# A minibinder against the transcription antitermination factor NusB

The target is bacterial NusB: MDKKQARRESRITAIQAFFFYTEREKKIPLQECLKHITREIDHKEAGELVTEILEKAEAHFGKIKLVIKAFATDVAYEKIAPINRAILHLGLTEMKYLETPPVVVINEYIEIAKLFGEEKSAPLINAVLDSYKKELHL

The starting binder has 77 residues: QTFKELFDEKMAQAKGVLSEDDFKEFLKEMEEIYKELKKKADEEGGEGDPEVNKKIHKMFLTEWVKVLDKYPASKNN

Here is the predicted structure of the unmutated complex.
């Protein structure tokens, strides 16, 4: 598995763990949610990205939620499908708190949305992530 | 939604995620931004014009996120 594919797998894993975590109203610790998803993953780089993105997403959850609410102007946060909320939280988290270039983040999280069968949500995901990319540069 | 209603909504949201001291500083900065954008809206035809209102809301939301990013999240959320 090449490095790009390993990182994509890590993002998918993180999204699944975060989705489960928020759908269970955070009653199950995030690391326990991750354990149930990652039992089939045994790749050091994949584990490091997953751990970092989830720690930052949990630590900054409230602020990232407000960024989503500000830039998703046509849909209430609570009306966004839970899997798309997870994609947005982790995409914004990676863009702000990790060293991943914003263009790479946008492309990766849109492709992942397609893999989750959420291709019709790509305009929403792009609009929110692109708005934040522009804010971070200016 | 009026510009004042948007402002009040966004201040309440920020208050929920910032410390009390950080929110006081956030509010001071956002009050100045609100005044500047209100003046800009008045110069461009007023908030009654749907296009002026839409433009000012977008500008405000961009600035609100930019200022929010200056502060750490509260440990409660």
């Amino acid at each position: 598995m090449d490095k790009k594919q390993a990182r994509r797998e890590s993002r998918i894993t993180a999204i699944q763990a975060f989705f489960f975590y928020t759908e269970r109203e955070k009653k199950i610790p995030l690391q326990e949610c991750l354990k149930h998803i990652t039992r089939e993953i045994d790749h050091k780089e994949a584990g490091e990205l997953v751990t970092e993105i989830l720690e930052k997403a949990e630590a900054h959850f409230g602020k990232i939620k407000l960024v989503i609410k500000a830039f998703a102007t046509d849909v209430a946060y609570e009306k966004i499908a839970p899997i798309n909320r997870a994609i947005l939280h982790l995409g914004l988290t990676e863009m702000k708190y990790l060293e991943t270039p914003p263009v790479v983040v946008i492309n990766e999280y849109i492709e992942i949305a397609k893999l989750f069968g959420e291709e019709k949500s790509a305009p929403l995901i792009n609009a929110v992530l692109d708005s934040y990319k522009k804010e971070l540069h200016l | 939604q009026t510009f004042k209603e948007l402002f009040d909504e966004k201040m309440a949201q920020a208050k929920g995620v910032l410390s009390e001291d950080d929110f006081k500083e956030f509010l001071k900065e956002m009050e100045e931004i609100y005044k500047e954008l209100k003046k800009k809206a008045d110069e461009e035809g007023g908030e009654g014009d749907p296009e002026v209102n839409k433009k000012i809301h977008k500008m405000f939301l961009t600035e609100w996120v930019k200022v929010l990013d200056k502060y750490p999240a509260s440990k409660n959320n």

The site is largely helical. Binder helices 1 and 3 meet over target L66, and helix 3 also covers target V67, A70, F71 and Y132. The binder's C-terminal loop lies against target K63.

All structures and binding effects here are computed, and none is measured. Each variant carries substitutions in the binder and is compared with the baseline, the best design so far.

## Helix 3 and its neighbours

The first variant has K to R at position 10, V to T at 65 and L to S at 68. Binder K10 grazes target K69 and A70, V65 nestles among target V67, F71, Y132 and E135, and L68 rests on target L66. Predicted binding is far weaker, with no reliable pose. Making two nonpolar contact residues polar is the likely cost.

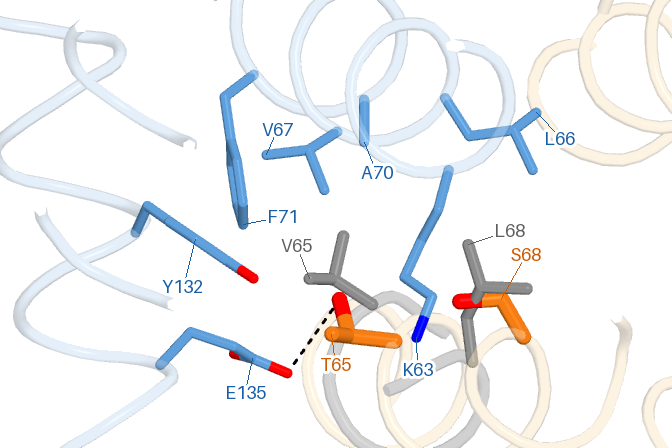
V to T at 65 and L to S at 68, with old side chains gray, new ones orange and target residues, including L66, V67 and F71, blue. Throughout, dashed lines are the polar contacts of just the one model drawn; the discussion ignores those that don't recur across predictions.

Next come L to T at position 68 and D to I at 69. The leucine covers target L66, while the aspartate hydrogen-bonds to target Y132 near the like-charged E135. The pair is predicted to be very damaging. No dependable complex emerges, perhaps because packing and a hydrogen bond are sacrificed together.

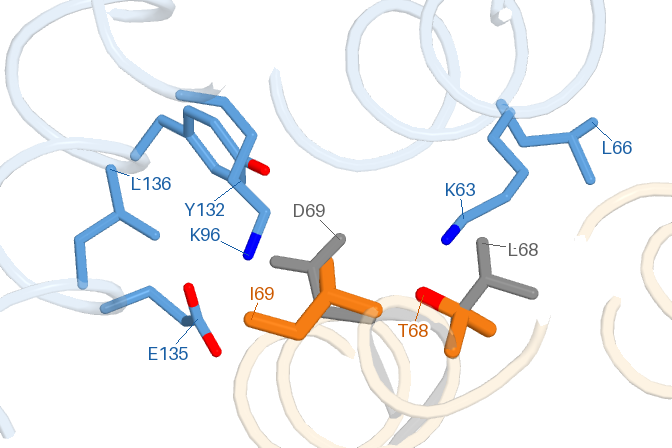
L to T at 68 and D to I at 69, overlaid on the earlier pose beside target L66, Y132 and E135.

Another variant combines L to I at position 61, A to I at 73 and N to D at 77. The original residues touch target A70, K63 and, faintly, F61, respectively. Computed binding goes down sharply. Both isoleucines keep those contacts, I61 adds target F71, and D77 has no lasting partner, which hardly explains the loss.

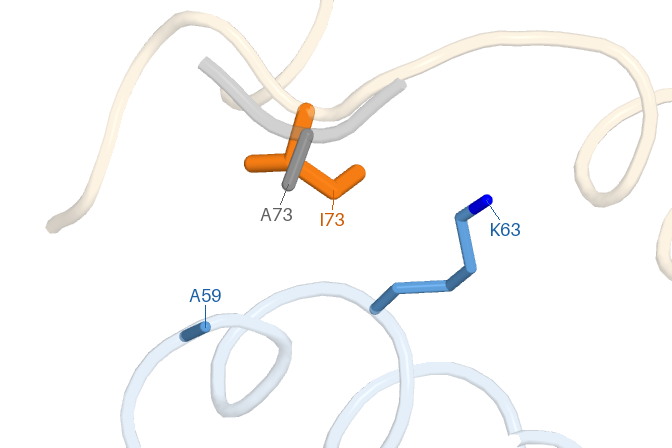
A to I at 73, near target A59 and K63.

D to W at position 69 and A to Q at 73 alter the partners of target Y132 and K63. This variant is predicted to bind worse. Yet the tryptophan keeps the hydrogen bond and spreads across target K63, I64, V67, K96 and Y97, while the glutamine bonds to the backbone of target A59, G62 and K63. The bulky ring may fit awkwardly, but the two effects cannot be separated.

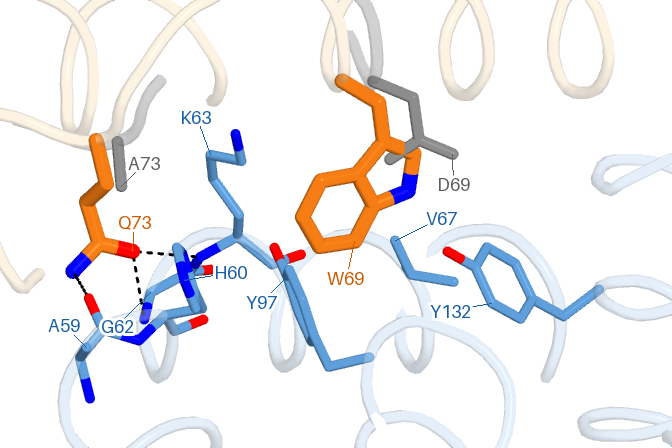
D to W at 69 and A to Q at 73, with target A59, G62, K63, Y97 and Y132.

V to F at position 65 and L to Q at 68 replace the residues lying on target V67 and F71 and on target L66. The modelled interaction gets much weaker, and placement becomes uncertain. Phenylalanine may crowd the valine's niche, and glutamine is probably a poor partner for leucine.

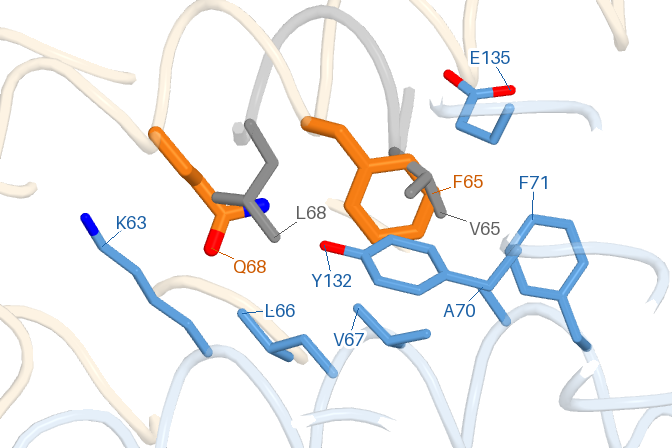
V to F at 65 and L to Q at 68, facing target L66, V67, F71 and Y132.

Now take A to G at position 14, K to N at 66 and L to S at 68. The alanine skims target L66, the lysine leans on target E135 and L138, and the leucine covers target L66. Predicted binding is much weaker, without a trustworthy pose. Besides the loss of nonpolar surface, all three replacements may loosen their helices.

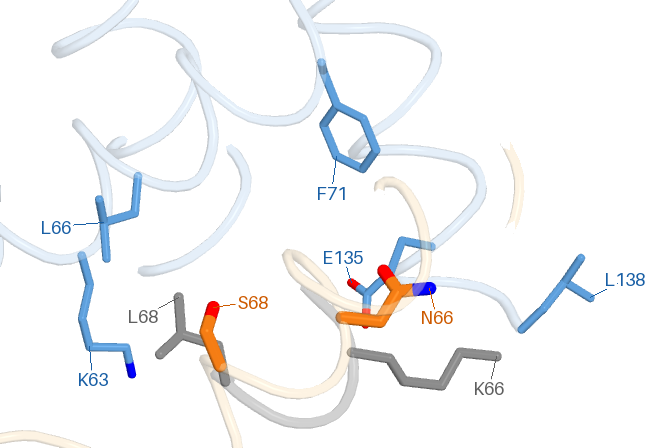
K to N at 66 and L to S at 68, overlaid on the earlier pose near target L66, E135 and L138.

K to R at position 10 returns with W to F at 64 and L to F at 68. The lysine is peripheral, while the other two flank target L66, the tryptophan also reaching target A70. The combination is predicted to bind far worse. Binder R10 stays peripheral, F64 loses target A70, and F68 adds target K63. Shape may matter here as well as hydrophobicity.

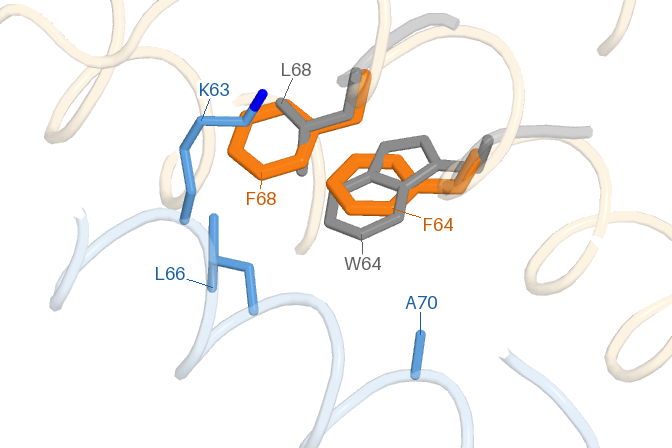
W to F at 64 and L to F at 68, around target K63, L66 and A70.

K to F at position 10 and D to N at 69 change the lysine that grazes target K69 and A70 and the aspartate bonded to target Y132. Computed binding falls steeply, and the binder cannot be placed reliably. An exposed ring or the lost negative charge could be responsible.

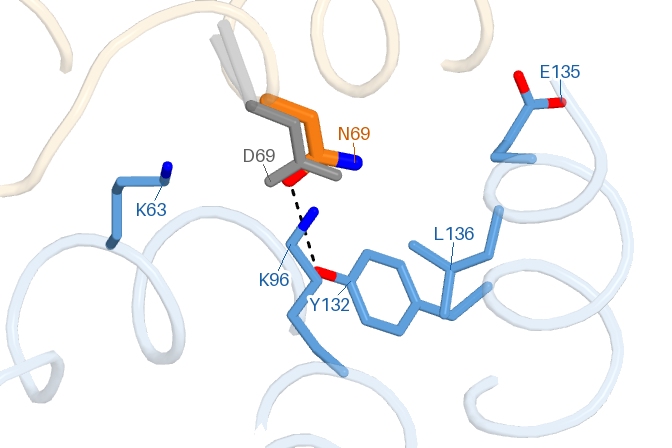
D to N at 69, with target K96, Y132 and E135.

Q to A at position 13 and N to Q at 77 affect a contact with target L66 and a glancing one with target F61. They are predicted to be strongly damaging. The alanine still touches target L66 and the new glutamine remains marginal, so the contacts offer no clear reason.

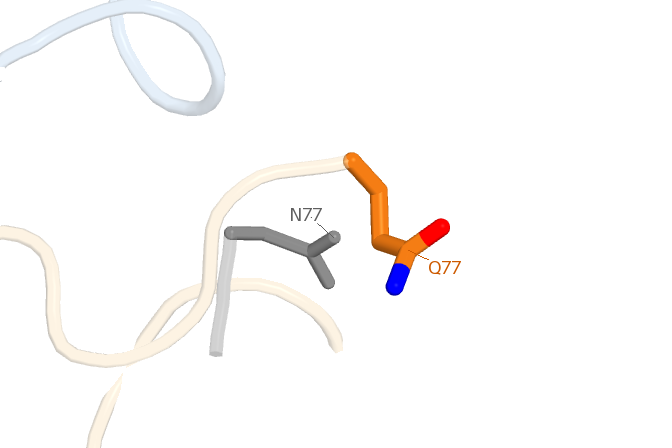
N to Q at 77, with the old binder overlaid on the new pose.

V to S at position 65 and K to V at 66 replace the valine beside target V67, F71 and Y132 and the lysine on target E135 and L138. The modelled interaction gets far weaker, leaving no credible pose. As with threonine earlier, a hydroxyl probably suits this nonpolar niche poorly.

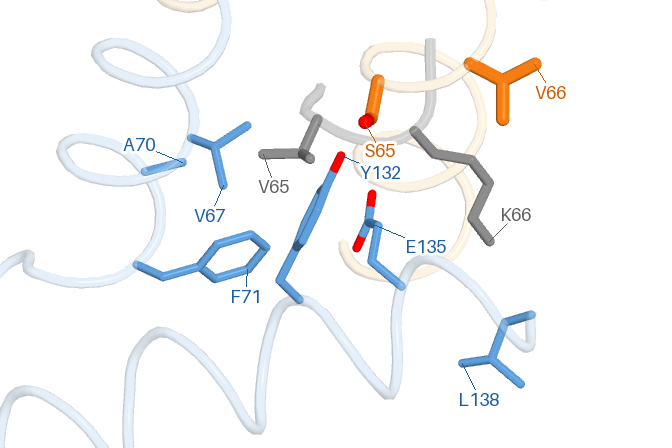
V to S at 65 and K to V at 66, near target V67, F71, E135 and L138.

## The C-terminal loop and the edges of the site

The next variant has A to V at position 14, W to S at 64 and A to V at 73. Binder A14 skims target L66, W64 covers target L66 and A70, and A73 touches target K63. Predicted binding is stronger, and this becomes the baseline. Binder V73 adds target H60, V14 stays marginal, and S64 makes no lasting contact. Elsewhere, binder T62 gains target F71 and E135, while binder D69 lets go of target Y132. Better loop packing may contribute, though no substitution is isolated and isoleucine at 73 belonged to a losing variant.

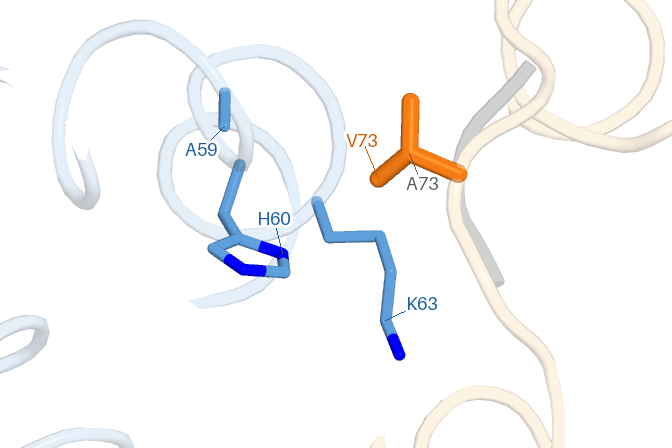
A to V at 73, beside target A59, H60 and K63.

Y to L at position 71 and P to G at 72 replace a tyrosine with a backbone hydrogen bond to target K63 and a proline that brushes it. The variant is predicted to bind much worse. The bond disappears, the leucine hardly reaches the target and the glycine has no stable contact. The loop plausibly becomes too flexible.

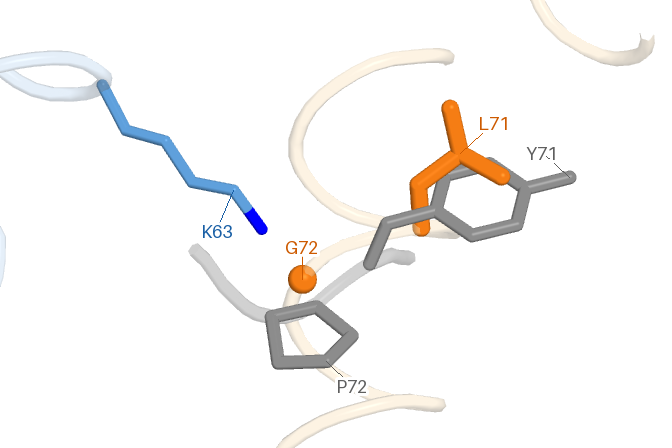
Y to L at 71 and P to G at 72, next to target K63.

Q to E at position 13 and S to Y at 64 change a glutamine on target L66 and a serine without a partner. Computed binding goes up, and both are carried forward. The glutamate forms a salt bridge with target K69, and the tyrosine restores aromatic cover over target A70; either could account for the gain. Binder D69 recovers target Y132 but loses target K96 and L136.

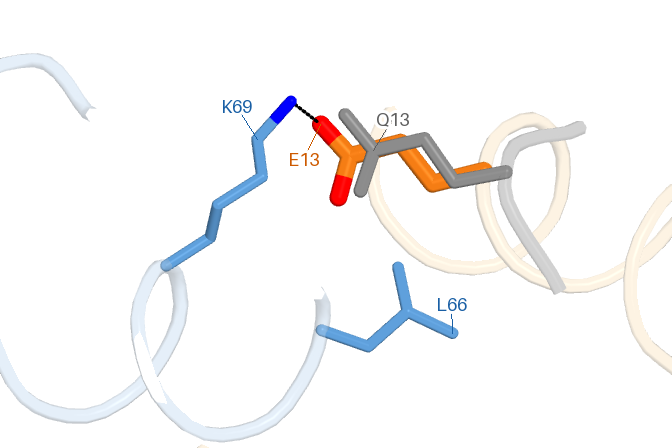
Q to E at 13, with target L66 and K69.

K to E at position 40 alters a helix 2 residue with no regular target contact, and Y to F at 71 alters the loop residue bonded to target K63. The pair is predicted to be tolerated, with essentially no change, and the baseline stays. The hydrogen bond survives, as expected for one that needs no tyrosine hydroxyl.

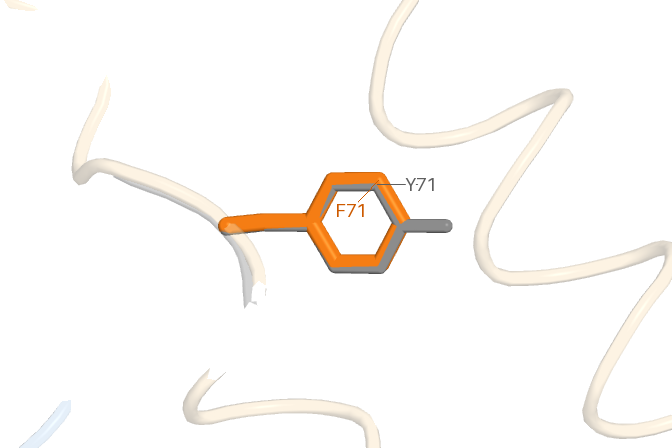
Y to F at binder position 71.

T to I at position 62 comes with V to E at 73. In this baseline the threonine has no persistent contact, and the valine lies on target H60 and K63. Together they are predicted to be advantageous, and both join the baseline. The isoleucine meets target E135, the glutamate hydrogen-bonds to the backbone of target F61, G62 and K63, and binder D69 regains its salt bridge with target K96. A carboxylate is well suited to exposed backbone amides, which may explain part of the gain.

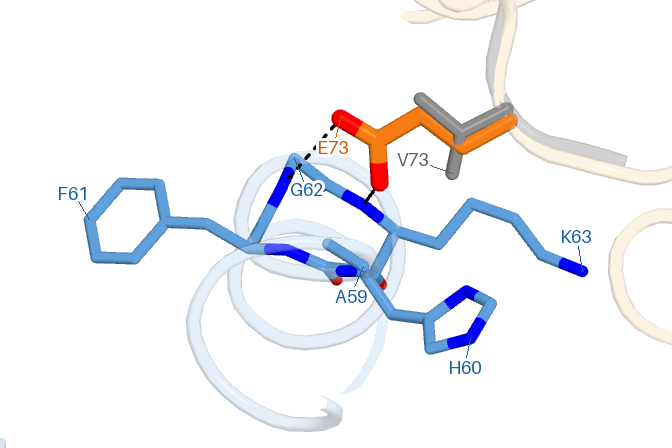
V to E at 73, against target H60, F61, G62 and K63.

## The charged contacts

E to Q at position 13 and D to E at 69 alter the salt-bridge partners of target K69 and K96, respectively. Predicted binding is about the same, so neither is kept. The glutamine touches target K69 without a salt bridge, while the glutamate preserves the bonds to target K96 and Y132. The bridge from position 13 therefore seems dispensable, at least in this pairing.

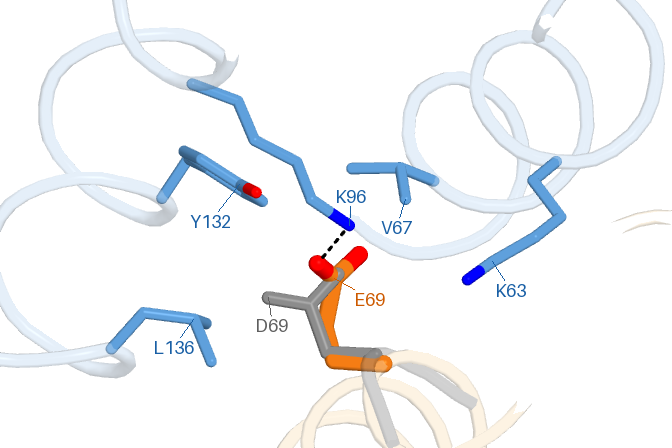
D to E at 69, among target K96, Y132 and L136.

E to R at position 13 and E to K at 73 reverse the charges facing target K69 and the target backbone from F61 to K63. The modelled interaction gets far weaker, and no convincing pose remains. Repulsion from the target lysines is a likely cause, and a lysine side chain cannot accept the backbone's hydrogen bonds.

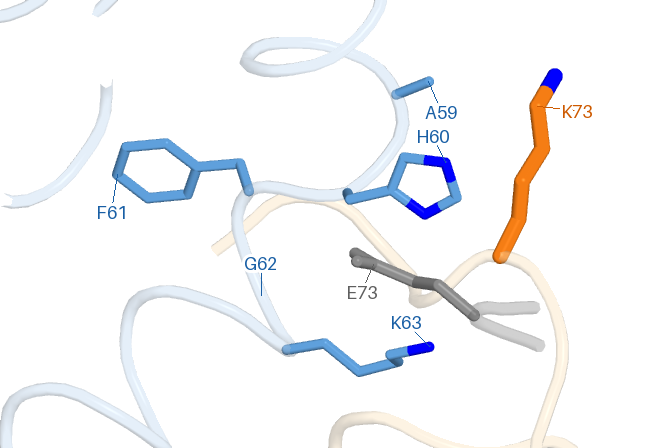
E to K at 73, near target F61, G62 and K63.

## The whole interface

The best design carries E13, V14, I62, Y64 and E73, and is predicted to bind far better than the start, with a confidently modelled interface.

Its sequence is: QTFKELFDEKMAEVKGVLSEDDFKEFLKEMEEIYKELKKKADEEGGEGDPEVNKKIHKMFLIEYVKVLDKYPESKNN

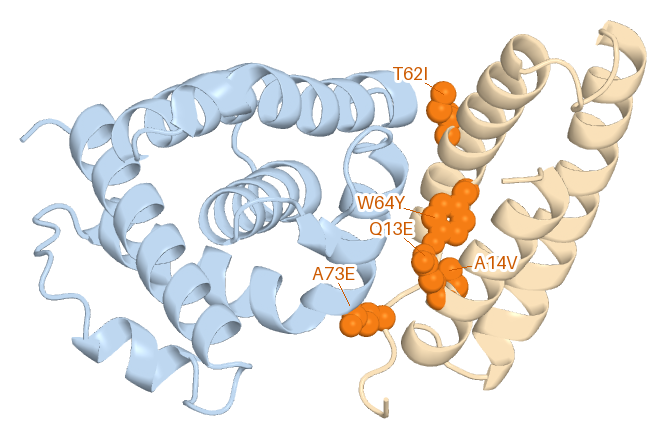
The final complex, with the target pale blue, the binder pale orange and side chains that differ from the start as orange spheres.

The predictions favor a closely fitted nonpolar centre: binder V65 against target V67, F71 and Y132, binder V17 and L68 on target L66, and binder L61 and Y64 over target A70. At the edge, binder I62 rests on target E135.

Around that centre they favor acidic side chains: aspartate or glutamate at binder position 69 for target K96 and Y132, and glutamate at 73 for the target backbone from F61 to K63. Position 13 accepts glutamate or glutamine, and the loop does well with an aromatic residue at 71 followed by proline.

The things to avoid, each seen only alongside other substitutions, are polar residues or phenylalanine at binder positions 65 and 68, losing the acid at 69, loosening the loop at 71 and 72, and positive charges at 13 and 73.